Antibody changes against the arabinose operon regulatory protein

The target was the arabinose operon regulatory protein of Enterobacteriaceae: MEAINESLHPPLDNRVRDACQYISDHLADSHFDIASVAQHVCLSPSRLSHLFRQQLGVSVLGWREDQRISQAKLLLSTTRMPIATVGRNVGFEDQLYFSRVFKKCTGASPSEFRAGL

The starting antibody Fv, numbered sequentially along each chain, was: VH: DVQLQESGPSLVKPSQTLSLTCSVTGDSISSDPWSWIRKFPGNRLEYMGYVGSGDYTGYNPSLKSRISITRDTSKNQYYLDLNSVTTEDTATYYCANLLKDYWGQGTLVTVSA VL: DIVLTQSPATLSVTPGNSVSLSCRASQSVRNLLHWYQQKSHESPRLLIKYASELESGIPSRFSGSGSGTDFTLSINSVETEDFGMYFCQQLSNGTITFGGGTKLEIK

Co-folded model of the target and the binder:
Amino acid sequence: MEAINESLHPPLDNRVRDACQYISDHLADSHFDIASVAQHVCLSPSRLSHLFRQQLGVSVLGWREDQRISQAKLLLSTTRMPIATVGRNVGFEDQLYFSRVFKKCTGASPSEFRAGL
Amino acid sequence: DVQLQESGPSLVKPSQTLSLTCSVTGDSISSDPWSWIRKFPGNRLEYMGYVGSGDYTGYNPSLKSRISITRDTSKNQYYLDLNSVTTEDTATYYCANLLKDYWGQGTLVTVSA
Amino acid sequence: DIVLTQSPATLSVTPGNSVSLSCRASQSVRNLLHWYQQKSHESPRLLIKYASELESGIPSRFSGSGSGTDFTLSINSVETEDFGMYFCQQLSNGTITFGGGTKLEIK
Repeated sequence: MEAINESLHPPLDNRVRDACQYISDHLADSHFDIASVAQHVCLSPSRLSHLFRQQLGVSVLGWREDQRISQAKLLLSTTRMPIATVGRNVGFEDQLYFSRVFKKCTGASPSEFRAGL
Repeated sequence: DVQLQESGPSLVKPSQTLSLTCSVTGDSISSDPWSWIRKFPGNRLEYMGYVGSGDYTGYNPSLKSRISITRDTSKNQYYLDLNSVTTEDTATYYCANLLKDYWGQGTLVTVSA
Repeated sequence: DIVLTQSPATLSVTPGNSVSLSCRASQSVRNLLHWYQQKSHESPRLLIKYASELESGIPSRFSGSGSGTDFTLSINSVETEDFGMYFCQQLSNGTITFGGGTKLEIK
């Protein structure tokens, strides 16, 4: 029994933390892929995928989508940034596709979300 | 002219719920997101969250388990409920519309036994 | 969370002189950084959007520059009405955080 160990939820592996940082820094990159993240943290794509899911419970690309939608919601709610610019800011080249993904995740189109319809 | 005004108790005991009201005149709260921000002693600002049309909310992750922001469009008011407060929740609380840079005057809430 | 470090904490200036206030982010926020002013007994007021865009109604003596992690608010020829607190705010990574502020005071 280790008397000084009081944590039930150890901190994230540094490589997972670095991967999340890298993903966040590249949210706007429409050509982003898991191989780029894996290379950045010096892991194979397979090893990264396993470690990431083990520690965060979601896929790398699923985590990225969550961050993109979260950022889009923030920009829509706190700025007057045009809808198309919001989409590009979070990594979508196609505004129609951005609107569909946003609506799937939030229940409203970007314009409806901002207007509150 | 648009005015936002915070109201509620100035003193709350630890473990209780802090409840504030923002009354808005000169604009409708049925559109736009409407936010709460607080300023701690020592001038540190913290964004707390918003409520928008359709009653969508977004909360600061550090407050997510304790915060609720709601609205009543018929009264043109929106509300902050912060559960299980401690002395670290002592701050000046502002309601705001960050899209239009509207702010209330702020209300000091002290959490003390 | 992204930490914004503002420096100096207090800046004393004689009216008519120019000043620069620094905001440093712990990670890149690209250009998603705003500057607010808060005078004594007043609510915050937006000055600069997206690092460098002057908000409508703000005097042209205010300007912002920088991107990524290092940002500057410049006030050319400070006027007596400019004394107060200045905060940077970032809107990256799905979160809003503020810097600790710089107090601009009369020398």

All structures and binding effects described here were computed, and would need experiments to confirm them.

Step 1. Glutamate went in place of heavy-chain Pro33, a CDR-H1 residue that rested against target Ser77. The change was computed to be strongly unfavorable. No reliable binding arrangement emerged, perhaps because a flexible, charged side chain fitted poorly where a compact ring had met the target helix.

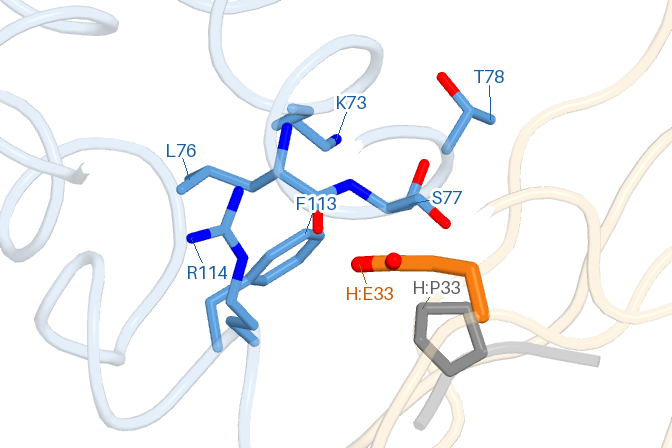
Glutamate (orange) in place of heavy-chain Pro33 (gray), overlaid on the parent's pose, with target residues including Ser77, Thr78 and Phe113 in blue. These views use one predicted model apiece and draw its polar contacts as dashes; a bond that most other predictions lack is treated as absent in the text.

Step 2. In CDR-L3, arginine was tried in place of light-chain Ser92, which only grazed target Gln71. By the model, this variant was far less likely to bind than the parent. It could not be placed on the target with confidence, so the loop may have lacked room for a long, positive side chain.

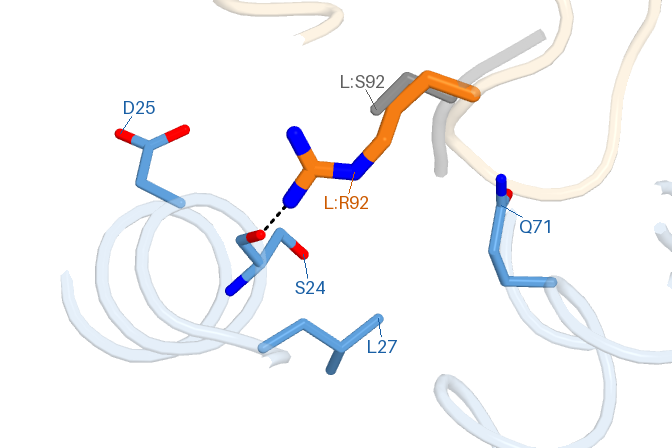
Arginine in place of light-chain Ser92, with target Ser24, Asp25, Leu27 and Gln71.

Step 3. Isoleucine went in place of heavy-chain Leu99, which lay in CDR-H3 against target Thr78 and Thr79. The calculation favored the change, and this design became the parent. Ile99 touched target Ser77 through Arg80 and made a backbone hydrogen bond to Arg80, while light-chain Tyr50 lost its packing against target Thr79. Branching nearer the backbone may have helped settle the loop against the end of the target helix.

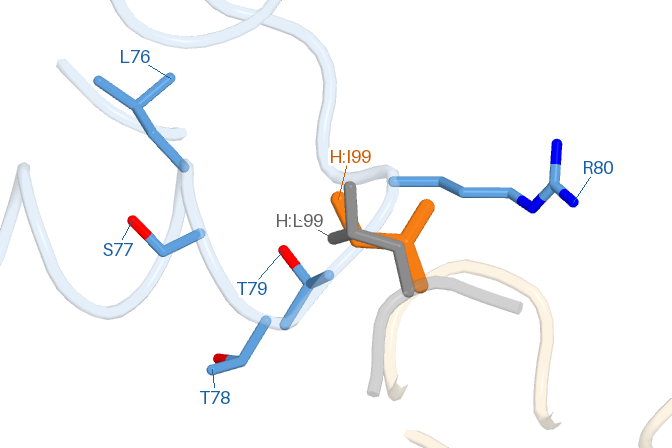
Isoleucine in place of heavy-chain Leu99, with target Leu76 through Arg80.

Step 4. Valine was put in place of light-chain Leu91, a CDR-L3 residue with a backbone hydrogen bond to target Gln71. The variant underperformed in silico by a wide margin. Valine kept that bond and added contact with target Leu74, so the contacts did not explain the loss.

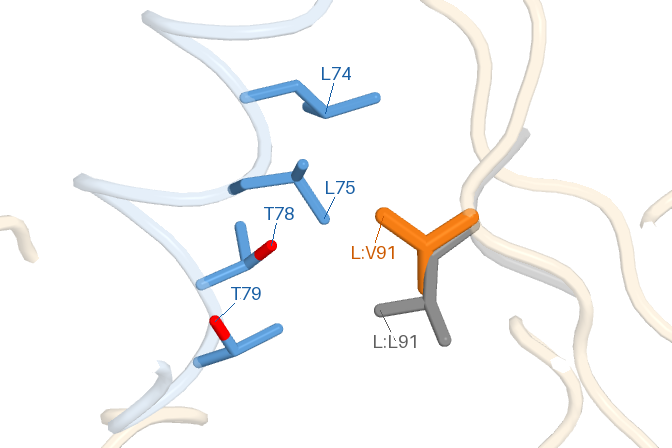
Valine in place of light-chain Leu91, with target Leu74, Leu75, Thr78 and Thr79.

Step 5. Glutamine was tried in place of the same light-chain Leu91, whose backbone bonded to target Gln71. It was heavily disfavored by the calculation, which found no dependable pose. A polar amide may have been a poor substitute for leucine in supporting the loop.

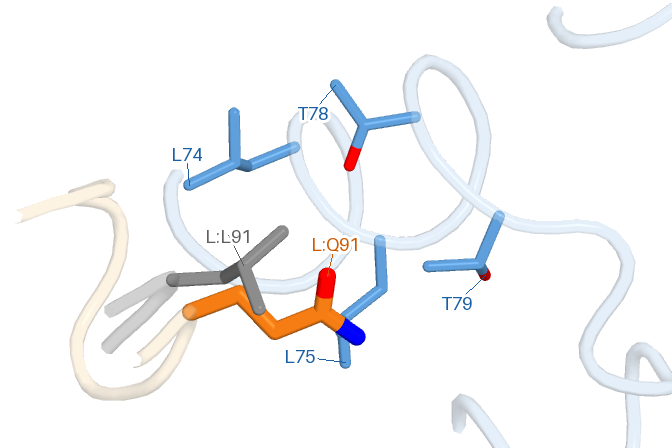
Glutamine in place of light-chain Leu91, with target Leu74, Leu75, Thr78 and Thr79.

Step 6. Tyrosine in place of light-chain Leu91 brought an aromatic ring to this backbone partner of target Gln71. The model rated the variant much less likely to bind. Its position on the target was uncertain, and the ring was possibly too bulky for the space leucine had filled.

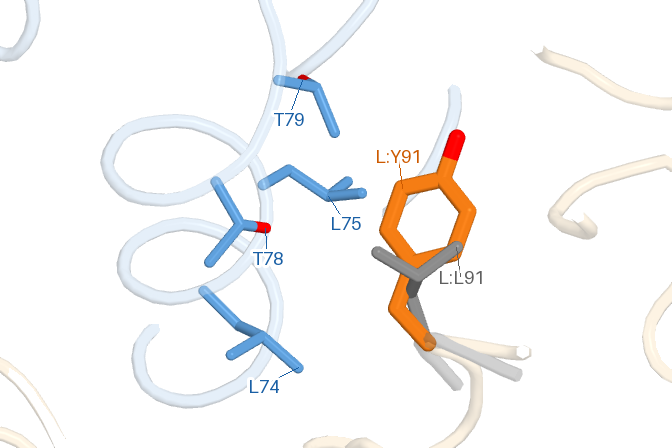
Tyrosine in place of light-chain Leu91, with target Leu74, Leu75, Thr78 and Thr79.

Step 7. Glutamate went in place of heavy-chain Asp101, a CDR-H3 residue with no lasting target contact. This was computed to be highly favorable and was carried forward with heavy-chain Ile99. Glu101 made no steady contact either, but elsewhere heavy-chain Tyr47 met target Thr78, heavy-chain Tyr56 met target Ala108, and light-chain Arg30 gained a hydrogen bond to target Asn89. The effect was probably indirect, with the same charge on a longer side chain adjusting how the antibody sat.

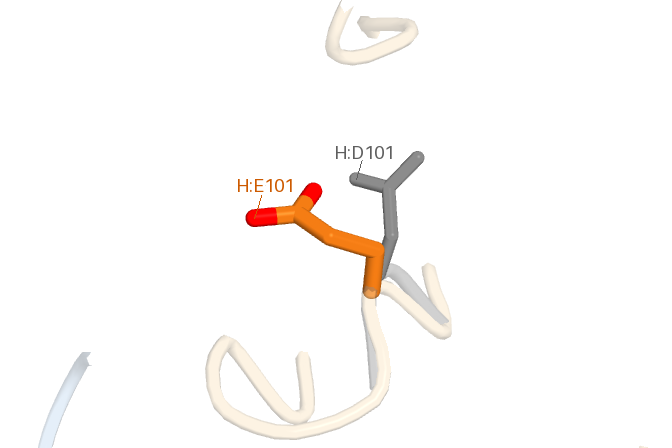
Glutamate in place of heavy-chain Asp101, with no target residue near enough to show.

Step 8. Phenylalanine was tried in place of light-chain Gly94, another CDR-L3 backbone partner of target Gln71. The calculation strongly disfavored it. The ring reached target Leu27, Gln67, Ser70 and Gln71, but the backbone bonds to Gln71 from light-chain positions 91 and 94 disappeared, while light-chain Ser92 gained one. The added packing apparently could not make up for disturbing the original bonds.

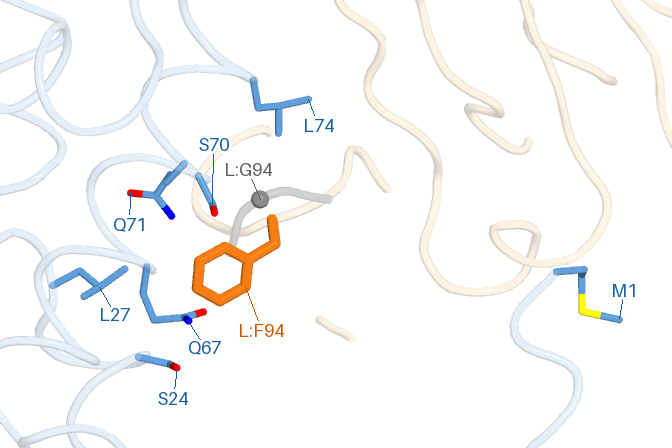
Phenylalanine in place of light-chain Gly94, with target residues including Leu27, Gln67, Ser70 and Gln71.

Step 9. Leucine returned in place of heavy-chain Ile99, which in the current parent touched target Ser77 and made a backbone hydrogen bond to target Arg80. The two designs performed about equally in silico, and isoleucine stayed. Leucine made the same bond and contacted target Ser77, Thr78, Thr79 and Arg114. With heavy-chain Glu101 present, either side chain seemed able to support that bond, suggesting that isoleucine's earlier advantage depended on its surroundings.

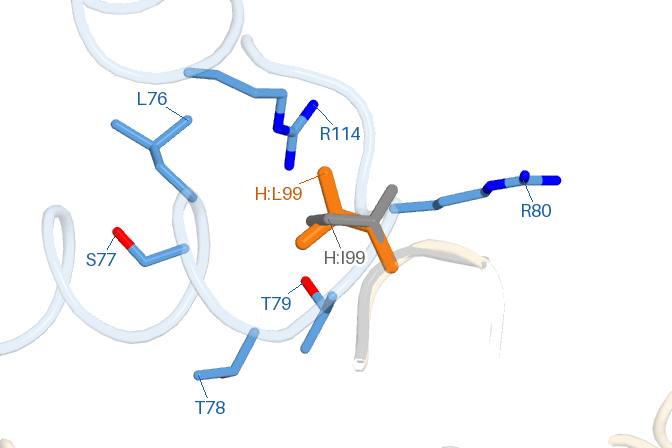
Leucine in place of heavy-chain Ile99, with target Leu76 through Arg80 and Arg114.

Step 10. Threonine went in place of light-chain Asn93, which also had a backbone hydrogen bond to target Gln71. Binding became far less likely, by the model. Threonine lost the bond and only brushed target Ser24 and Gln71. Although the light chain gained contacts with target Asp25 and Asn89, the heavy chain lost hydrogen bonds to target Ser77 and Gly116 and its contact with Ala108. Threonine's branching may have reshaped CDR-L3, with effects across the interface.

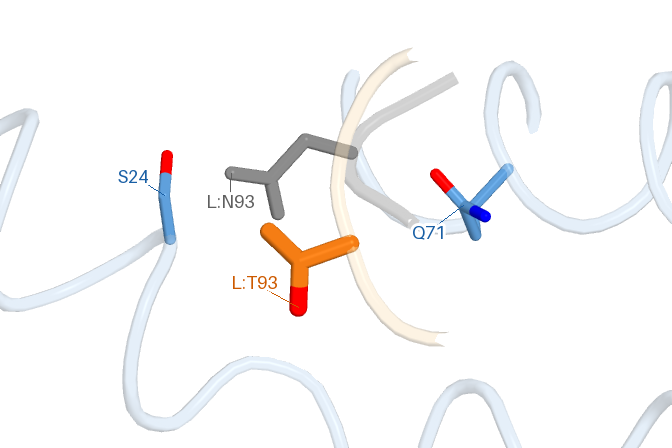
Threonine in place of light-chain Asn93, with target Ser24 and Gln71.

Step 11. Proline was put in place of light-chain Leu91, still bonded through its backbone to target Gln71. The change was computed to be very unfavorable, and no trustworthy pose was found. Proline's ring may have constrained the backbone. Since valine, glutamine and tyrosine had also fared badly, the loop probably depended on leucine's particular size and nonpolar shape.

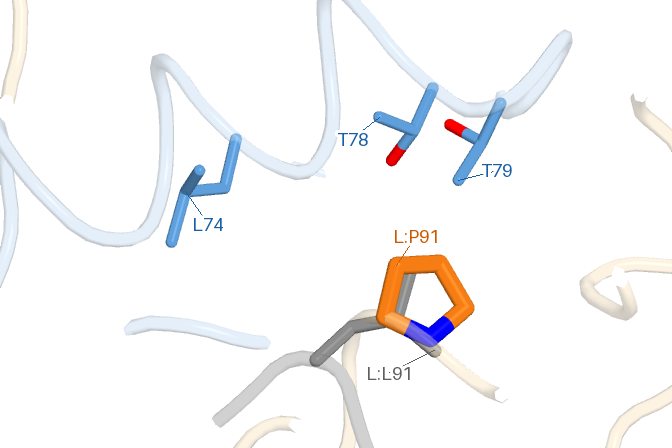
Proline in place of light-chain Leu91, with target Leu74, Thr78 and Thr79.

Step 12. Histidine was tried in place of heavy-chain Tyr50, a CDR-H2 residue that hydrogen-bonded to target Ser77 and leaned against both Ser77 and Phe113. The variant underperformed the parent in silico. Histidine preserved the Ser77 interactions but not the Phe113 contact, and heavy-chain Tyr47 and Tyr56 lost touch with target Thr78 and Ala108, respectively. The larger ring likely supplied packing that the hydrogen bond could not replace.

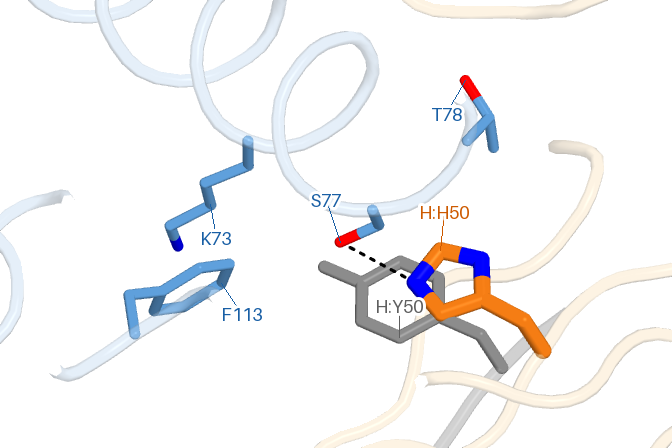
Histidine in place of heavy-chain Tyr50, with target Lys73, Ser77, Thr78 and Phe113.

Step 13. Leucine went in place of light-chain Ile96, which sat in CDR-L3 against target Leu74 and Thr78. The calculation had no clear preference, so the parent was kept. Leucine retained only the Thr78 contact, and heavy-chain Tyr50 lost its hydrogen bond to target Ser77. A similarly sized nonpolar side chain seemed sufficient despite those losses.

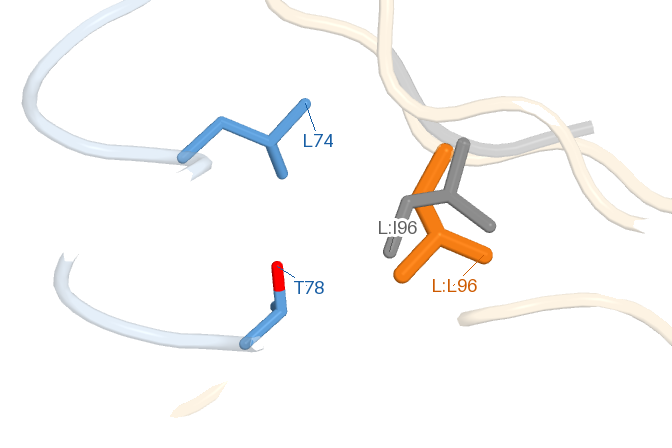
Leucine in place of light-chain Ile96, with target Leu74 and Thr78.

Step 14. Glycine was put in place of heavy-chain Lys100, a CDR-H3 residue in faint contact with target Arg80. The variant was sharply disfavored by the calculation. Glycine made no steady contact, and the antibody shifted. New interactions included a salt bridge from heavy-chain Glu101 to target Arg80, but heavy-chain hydrogen bonds to target Ser77 and Gly116 were lost, as was the contact of heavy-chain Tyr47 with target Thr78. Glycine may have loosened a loop that helped position the heavy chain.

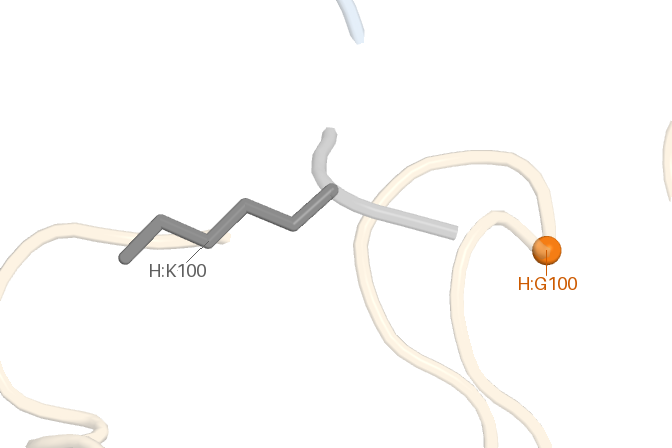
Glycine in place of heavy-chain Lys100, with the parent overlaid on the new pose and no target residue near enough to show.

Step 15. Isoleucine went in place of light-chain Thr95, which lightly touched target Gln71 and Leu74 from CDR-L3. The change was computed to be roughly neutral and was not kept. Isoleucine merely skimmed Leu74, suggesting that this side chain contributed little to the interface.

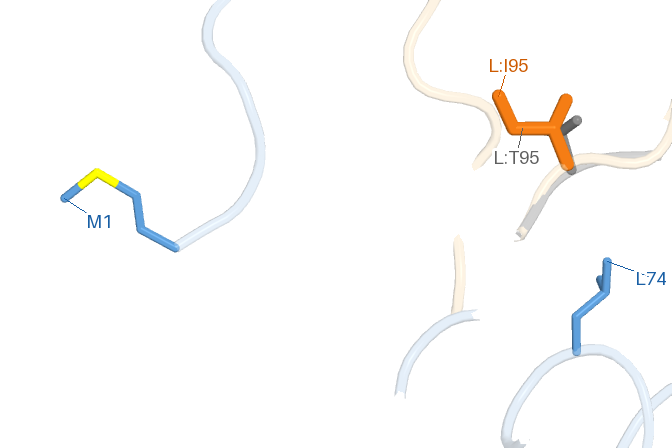
Isoleucine in place of light-chain Thr95, with target Met1 and Leu74.

The best design came from step 7, with isoleucine in place of heavy-chain Leu99 and glutamate in place of heavy-chain Asp101. By the model, it was far more likely to bind than the starting antibody, and its interface was predicted with confidence.

Its sequence was: VH: DVQLQESGPSLVKPSQTLSLTCSVTGDSISSDPWSWIRKFPGNRLEYMGYVGSGDYTGYNPSLKSRISITRDTSKNQYYLDLNSVTTEDTATYYCANLIKEYWGQGTLVTVSA VL: DIVLTQSPATLSVTPGNSVSLSCRASQSVRNLLHWYQQKSHESPRLLIKYASELESGIPSRFSGSGSGTDFTLSINSVETEDFGMYFCQQLSNGTITFGGGTKLEIK

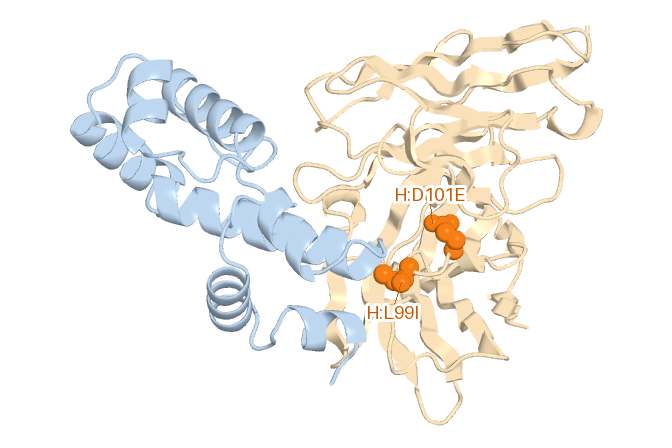
The final complex, with the target pale blue, the antibody pale orange, and heavy-chain Ile99 and Glu101 as orange spheres.

Overall, the predictions favored a binder that held the target's helical stretch from Gln71 to Thr78 and the loop beyond it. On the light chain, that meant keeping Leu91, Asn93 and Gly94 with their backbone bonds to target Gln71, the small Ser92 among them, and isoleucine or leucine at position 96 against target Thr78. On the heavy chain, it meant compact Pro33 against target Ser77, aromatic Tyr50 spanning target Ser77 and Phe113, and an aliphatic residue at position 99 with a backbone bond to target Arg80. Heavy-chain Lys100 and Glu101 were preferred despite having little direct contact. The calculation disfavored glutamate at heavy-chain position 33, a smaller ring at 50 and glycine at 100, along with every change tried at light-chain positions 91 to 94, even those that added contacts.